# Fitting a minibinder to a PIN-like protein

How does a small helical protein hold a surface where greasy side chains lie among charged ones? It must cover the nonpolar atoms without crowding them or cutting charges off from water and partners. Our target is a DUF5615 family PIN-like protein from Methanothrix, and our binder has 93 residues.

Target: MRLLADENVPIKAIELLRKMGYDVLSISESTPQACDRDIMMLAEREGRILLTFDKDFGELAFNSITKPSCGIILFRIPLRSADYIALFIAGIIESGCDWPGNFAVVEPGRIRLRKL

Starting binder: QEKTLNLNKESLKKYLEEVFKKHGGNLKVDDVVNFLEGMLQGGDEDEEEDEEIEKKMEKMAEELIKEMDKLGPEFAKAIIKVIKEFFQAMLNQ

Co-folded model of the target and the binder:
Amino acid sequence: MRLLADENVPIKAIELLRKMGYDVLSISESTPQACDRDIMMLAEREGRILLTFDKDFGELAFNSITKPSCGIILFRIPLRSADYIALFIAGIIESGCDWPGNFAVVEPGRIRLRKL
Amino acid sequence: QEKTLNLNKESLKKYLEEVFKKHGGNLKVDDVVNFLEGMLQGGDEDEEEDEEIEKKMEKMAEELIKEMDKLGPEFAKAIIKVIKEFFQAMLNQ
């Protein structure tokens, strides 16, 4: 499973996911000033599931002529600490939802999938 | 009728006790279970109660990450397995 982490994904979450064996590309490590469109195009080009906290990706993805095929996961969870976020993201990624082709909204106690 | 994953608090607690015993973990299993339950609870708009809960959740997350780093990758994988199973039980609602 190949992932793309938006700039707002803490480095601790990226490190934990990499320790778990996931191929994670980090925007904060590579192109920290990339705009949302560029991030989405990169995720599609490289076949990566996009991890983000930015709800604007929903509007961009659903209004785009080119629909992202790999999936987008929007986390709408309390932004407590990097350690908390790392454990939450790791648990969600391991849960094995059908991410490709979907825009997923992850909230405490709920995951909602919408077909792109 | 679909066969539901019957994850219950007692089975989860027993598994965590075995994991901590095997690897020498020092965290209280009841506190870890309470942390996992807290991860699944949606936020109300009451910010003052959220602040106390936030402090508890942040502290347990820190302690759990430290224990995972200290005890090594087999312990860390077991903890993530517990978290994923807890979330998978949520998905079968």

All structures and binding effects here are computed, not measured. Each variant is compared with the baseline, the best design so far. Swaps are always in the binder, and the target's residues are labelled as such.

## Variant 1

Problem: Is A61→L + E62→L predicted to gain or lose affinity?

Solution: It is predicted to lose a great deal. On helix 4, L61 touches target D83 and Y84 as alanine does, while L62 finds no steady partner. Binder F35 loses target Y84 and L87, suggesting that the extra bulk disturbs neighboring packing.

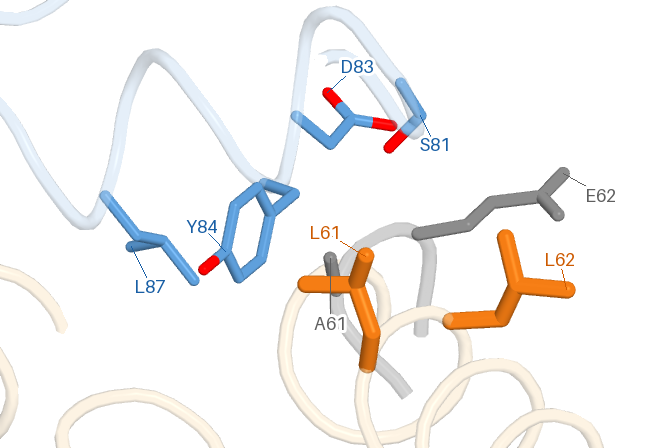
A61→L + E62→L near target D83 and Y84, with old side chains gray, new ones orange and target residues blue. Each close-up shows one of several predicted models, with close polar atoms joined by dashes; a bond that most other predictions lack is treated as absent in the text.

## Variant 2

Problem: What consequence does M39→R + L91→V have for predicted binding?

Solution: Predicted binding becomes much weaker. M39, on helix 2, covers target Y84, L87 and F88. Arginine keeps only Y84 and brings positive charge near target R80, a plausible penalty. V91 preserves the contact with target I111.

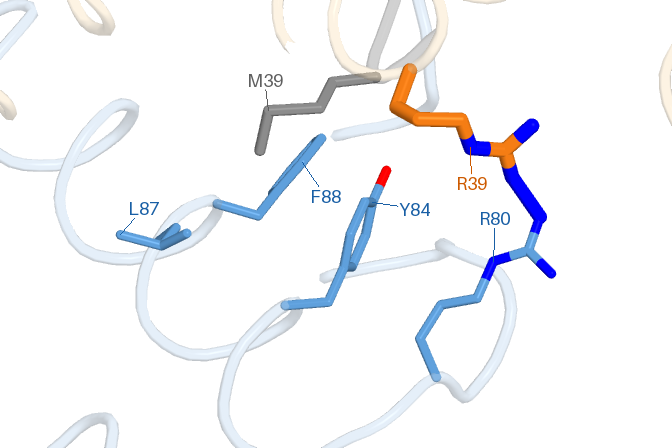
M39→R among target R80, Y84, L87 and F88.

## Variant 3

Problem: Is F35→Y + M39→E predicted to be neutral?

Solution: No, it is strongly detrimental. E39 forms a salt bridge with target R80 but abandons target L87 and F88, while Y35 only grazes target Y84 and L87. The charge pair apparently cannot repay the lost nonpolar packing.

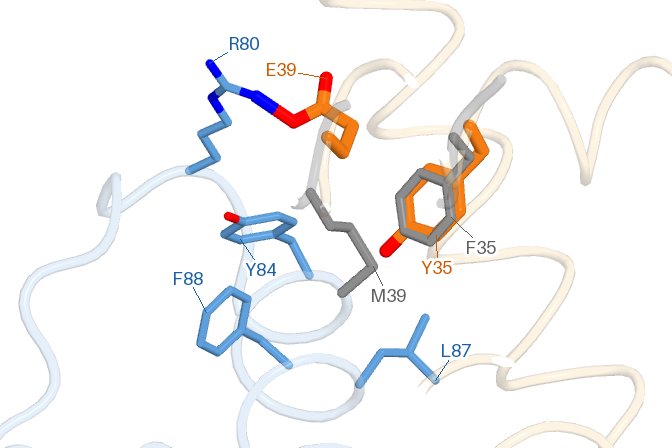
F35→Y + M39→E beside target R80, Y84, L87 and F88.

## Variant 4

Problem: Would L40→F + E54→D + I65→H be expected to lose grip?

Solution: Yes, its predicted grip loosens. H65 hydrogen-bonds to target D83 but gives up isoleucine's contact with target L87. F40 keeps only the backbone bond to target G109, and D54 pairs with target R80. Again, polar gains accompany packing losses, though no swap is isolated.

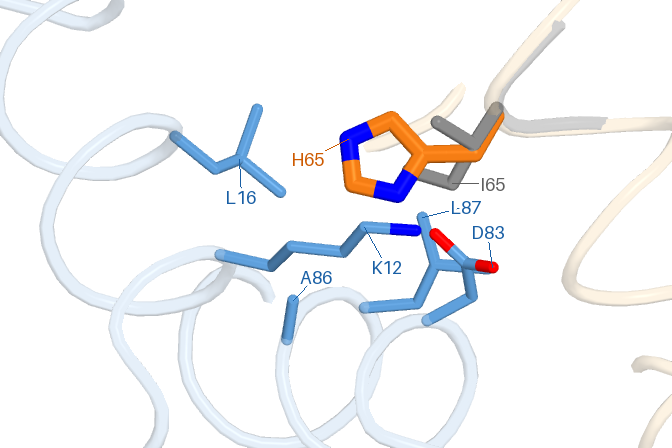
I65→H near target D83 and L87.

## Variant 5

Problem: In what direction, if any, would L40→M + E54→F + A61→L move predicted binding?

Solution: Sharply downward. M40 retains the backbone bond, and F54 still lies against target R80. L61 now reaches target L87, but binder F35 again loses both partners. That repetition suggests leucine crowds this spot.

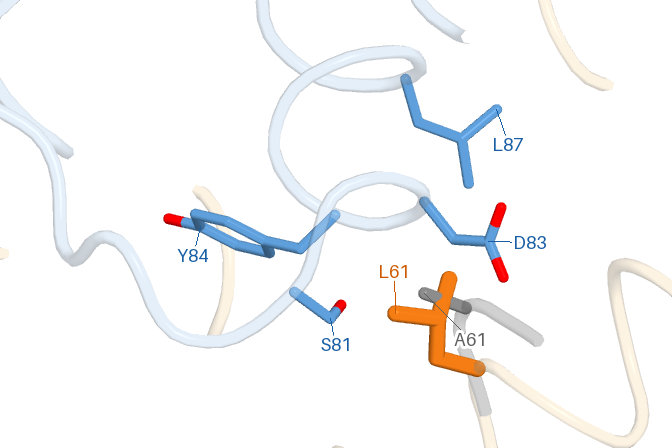
A61→L beside target D83, Y84 and L87.

## Variant 6

Problem: Is F35→W + M39→I + A61→G predicted to gain or lose affinity?

Solution: Its predicted affinity falls greatly. W35 keeps its partners, but I39 loses target L87 and G61 loses target Y84. Binder E62 also approaches the like-charged target D83. Glycine may both leave a gap and destabilize the helix.

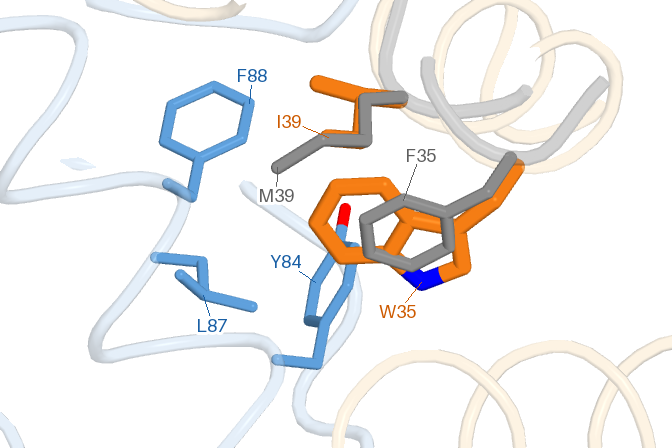
F35→W + M39→I against target Y84, L87 and F88.

## Variant 7

Problem: What does L40→V + D46→N + L64→I do to modelled binding?

Solution: Essentially nothing. V40 keeps the backbone bond to target G109, which needs no particular side chain. I64 covers target L87 as leucine does, and position 46 has no steady target contact either way.

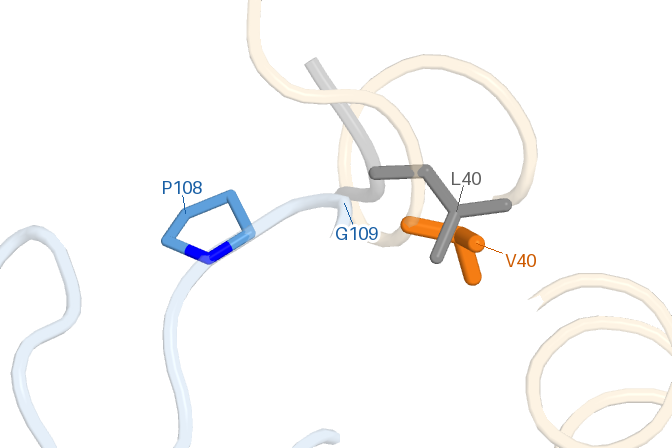
L40→V near target P108 and G109.

## Variant 8

Problem: Is P73→L + K77→R + K84→A a neutral change in the predictions?

Solution: No, it is beneficial, and all three swaps enter the baseline. Two previously unengaged positions on helix 5 now make contact: L73 with target K19, and R77 with target M20. A84 keeps target E94 and adds S95. The wider footprint probably helps, but the credit cannot be divided.

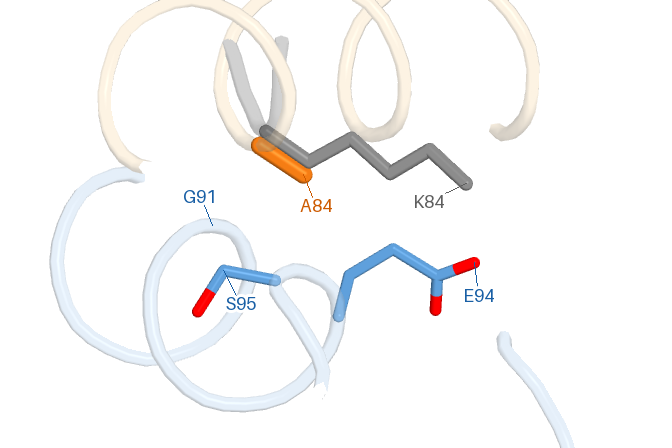
K84→A beside target G91, E94 and S95.

## Variant 9

Problem: Would I65→T + L73→M + F87→L loosen the computed grip?

Solution: No, it stays about the same. Binder L87 touches target F88, G91 and I92 just as phenylalanine does, and M73 still meets target K19. T65 loses target L87, so that contact seems dispensable here.

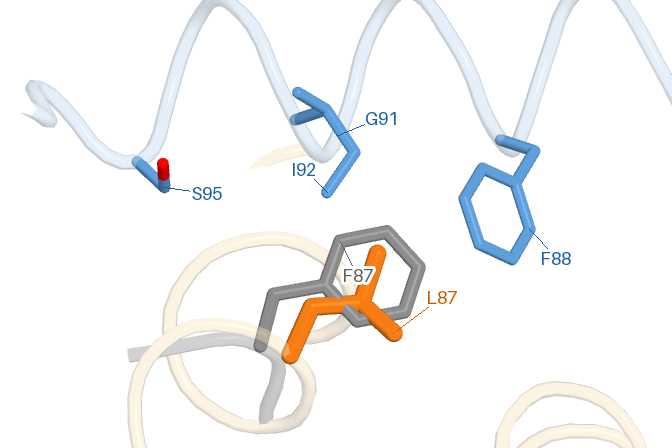
F87→L against target F88, G91 and I92.

## Variant 10

Problem: Which way, if any, would M39→I + R77→P shift predicted binding?

Solution: Far downward. Branched I39 retains only target F88 of methionine's three partners. P77 loses target M20, and binder L73 loses target K19. Proline lacks a backbone NH and may distort the helix, so either swap could be costly.

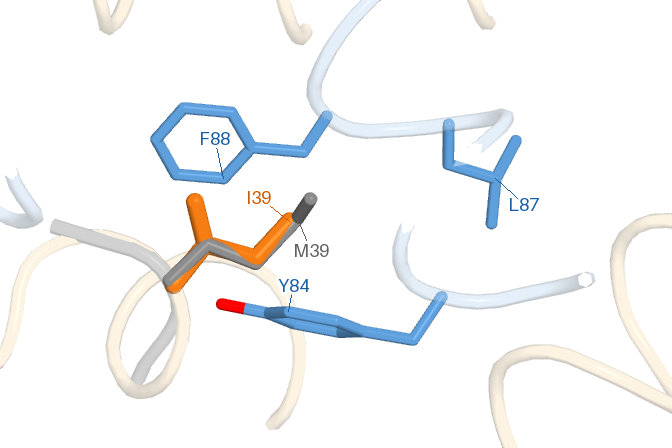
M39→I near target Y84, L87 and F88.

## Variant 11

Problem: Is E54→D + F87→M expected to gain or lose affinity?

Solution: Neither is predicted, and the baseline stands. D54 makes a salt bridge with target R80, while M87 retains target F88, G91 and I92. Several nonpolar shapes apparently serve equally well against this patch.

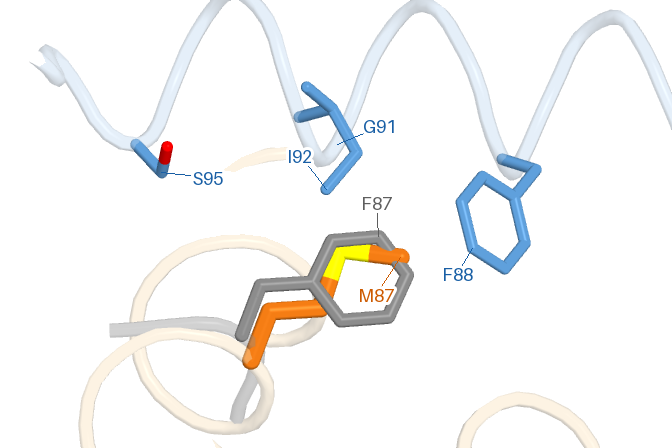
F87→M against target F88, G91 and I92.

## Variant 12

Problem: What consequence does F87→Y + L91→M have for expected binding?

Solution: Expected binding becomes stronger, and this is the new baseline. Y87 keeps target F88 and I92, reaches target V106 and I111, and hydrogen-bonds to the backbone of target E107 and G109, suitable partners for a hydroxyl. M91 contacts target C97, I111 and L113, where the baseline's leucine has no steady partner.

The binder's N-terminal loop also docks: E2 pairs with target R110, and K3 makes a backbone bond with target I111. Engaging these strands plausibly explains the gain, which belongs to the two swaps jointly.

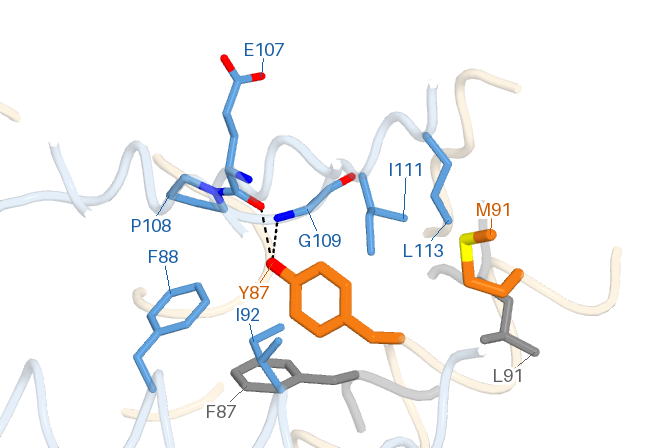
F87→Y + L91→M among target F88, I92, E107, G109, I111 and L113.

## Variant 13

Problem: Is K3→E + F35→L + M68→W neutral for modelled binding?

Solution: No, it is very detrimental. W68 adds target L16 to its contact with target L87, but the smaller L35 loses target Y84 and scarcely reaches L87. The N-terminal loop releases target R110, I111 and R112. Two separate losses seem to outweigh one addition.

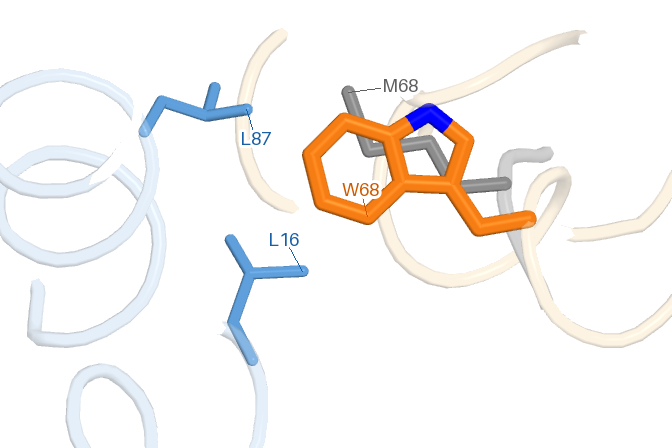
M68→W beside target L16 and L87.

## Variant 14

Problem: Would E54→R + M57→F + E58→R be predicted to lose grip?

Solution: No, its predicted grip holds, and the baseline stays. Position 54 loses its salt bridge with target R80, but binder E49 forms one instead. F57 adds target Y84, and R58 keeps only target S81. This edge appears able to rearrange and compensate.

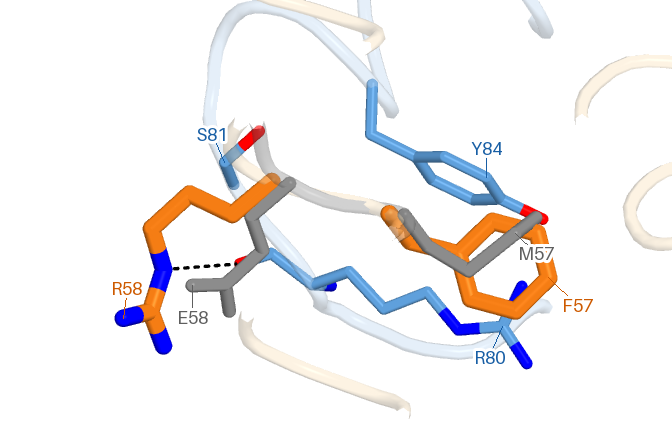
M57→F + E58→R near target R80, S81 and Y84.

## Variant 15

Problem: In what direction, if any, would F35→A + E54→S move computed binding?

Solution: Steeply downward. A35 loses target Y84 and L87, and several N-terminal contacts disappear. S54 replaces the salt bridge to target R80 with a hydrogen bond. Since position 54 can tolerate change, the missing ring is the likelier cause.

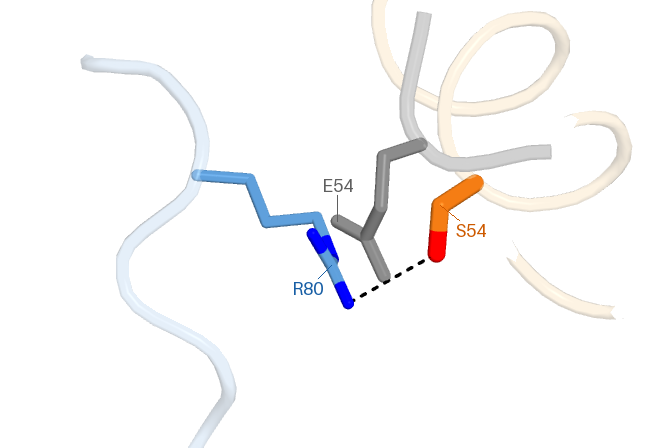
E54→S beside target R80.

## Variant 16

Problem: Is L73→S + Q88→L predicted to gain or lose affinity?

Solution: Its predicted affinity drops. S73 touches target K19 instead of M20, which leucine covers in this baseline. L88 rests on target S95 but cannot make glutamine's hydrogen bond to its backbone. N-terminal contacts also vanish, for reasons the local changes do not reveal.

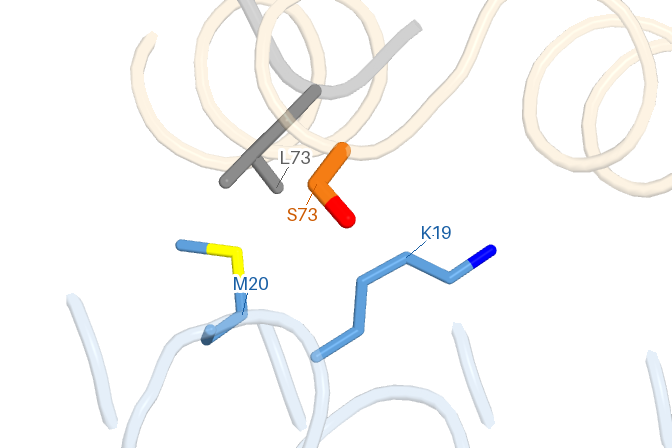
L73→S near target K19 and M20.

## Variant 17

Problem: What does L40→F + E54→N + I83→L do to predicted binding?

Solution: Predicted binding weakens. F40 gains target F88, but L83 loses target G91, and N54 trades the salt bridge to target R80 for a hydrogen bond. N-terminal contacts are lost again. With no side chain of its own, target G91 may demand a close fit.

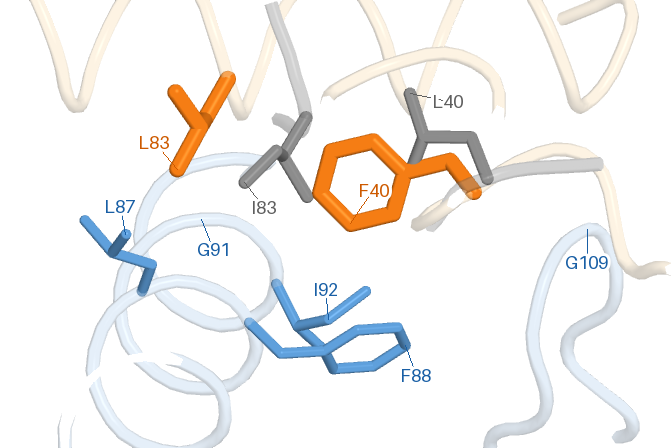
L40→F + I83→L near target L87, F88, G91 and G109.

## What this target wants

The best design is variant 12, carrying P73→L + K77→R + K84→A + F87→Y + L91→M. It is predicted to bind far better than the start, with a confidently modelled interface.

Final binder: QEKTLNLNKESLKKYLEEVFKKHGGNLKVDDVVNFLEGMLQGGDEDEEEDEEIEKKMEKMAEELIKEMDKLGLEFARAIIKVIAEFYQAMMNQ

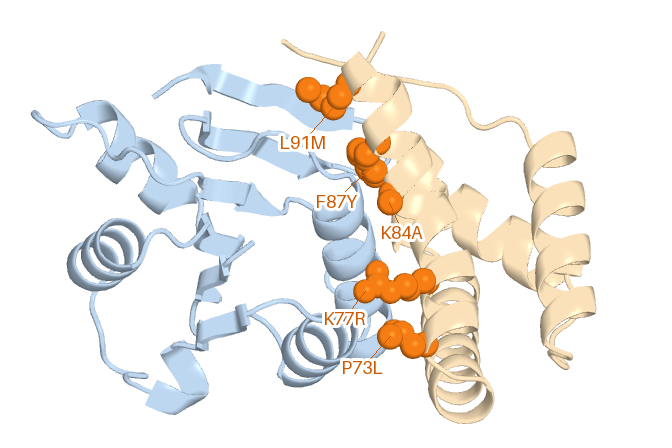
The final complex, with the target pale blue, the binder pale orange and side chains that differ from the start as orange spheres.

The predictions favor a closely fitted nonpolar core over target Y84, L87 and F88: binder F35, M39 and a small A61, flanked by L64, M68 and I83. Every variant altering 35, 39 or 61 fares far worse, although each includes other swaps.

They also favor extending that core along helix 5. L73 and R77 cover target M20, R77 pairs with target E94, A84 sits against target E94 and S95, and Q88 bonds to the latter's backbone. Y87 supplies both a ring and a hydroxyl, while flexible M91 reaches target I111 and L113 beside the docked N-terminal loop.

There is more freedom around target R80, and valine can maintain position 40's backbone bond. The predictions argue against charge or branching at 39, resizing 35 or 61, proline at 77, and buying a polar contact at the expense of core packing.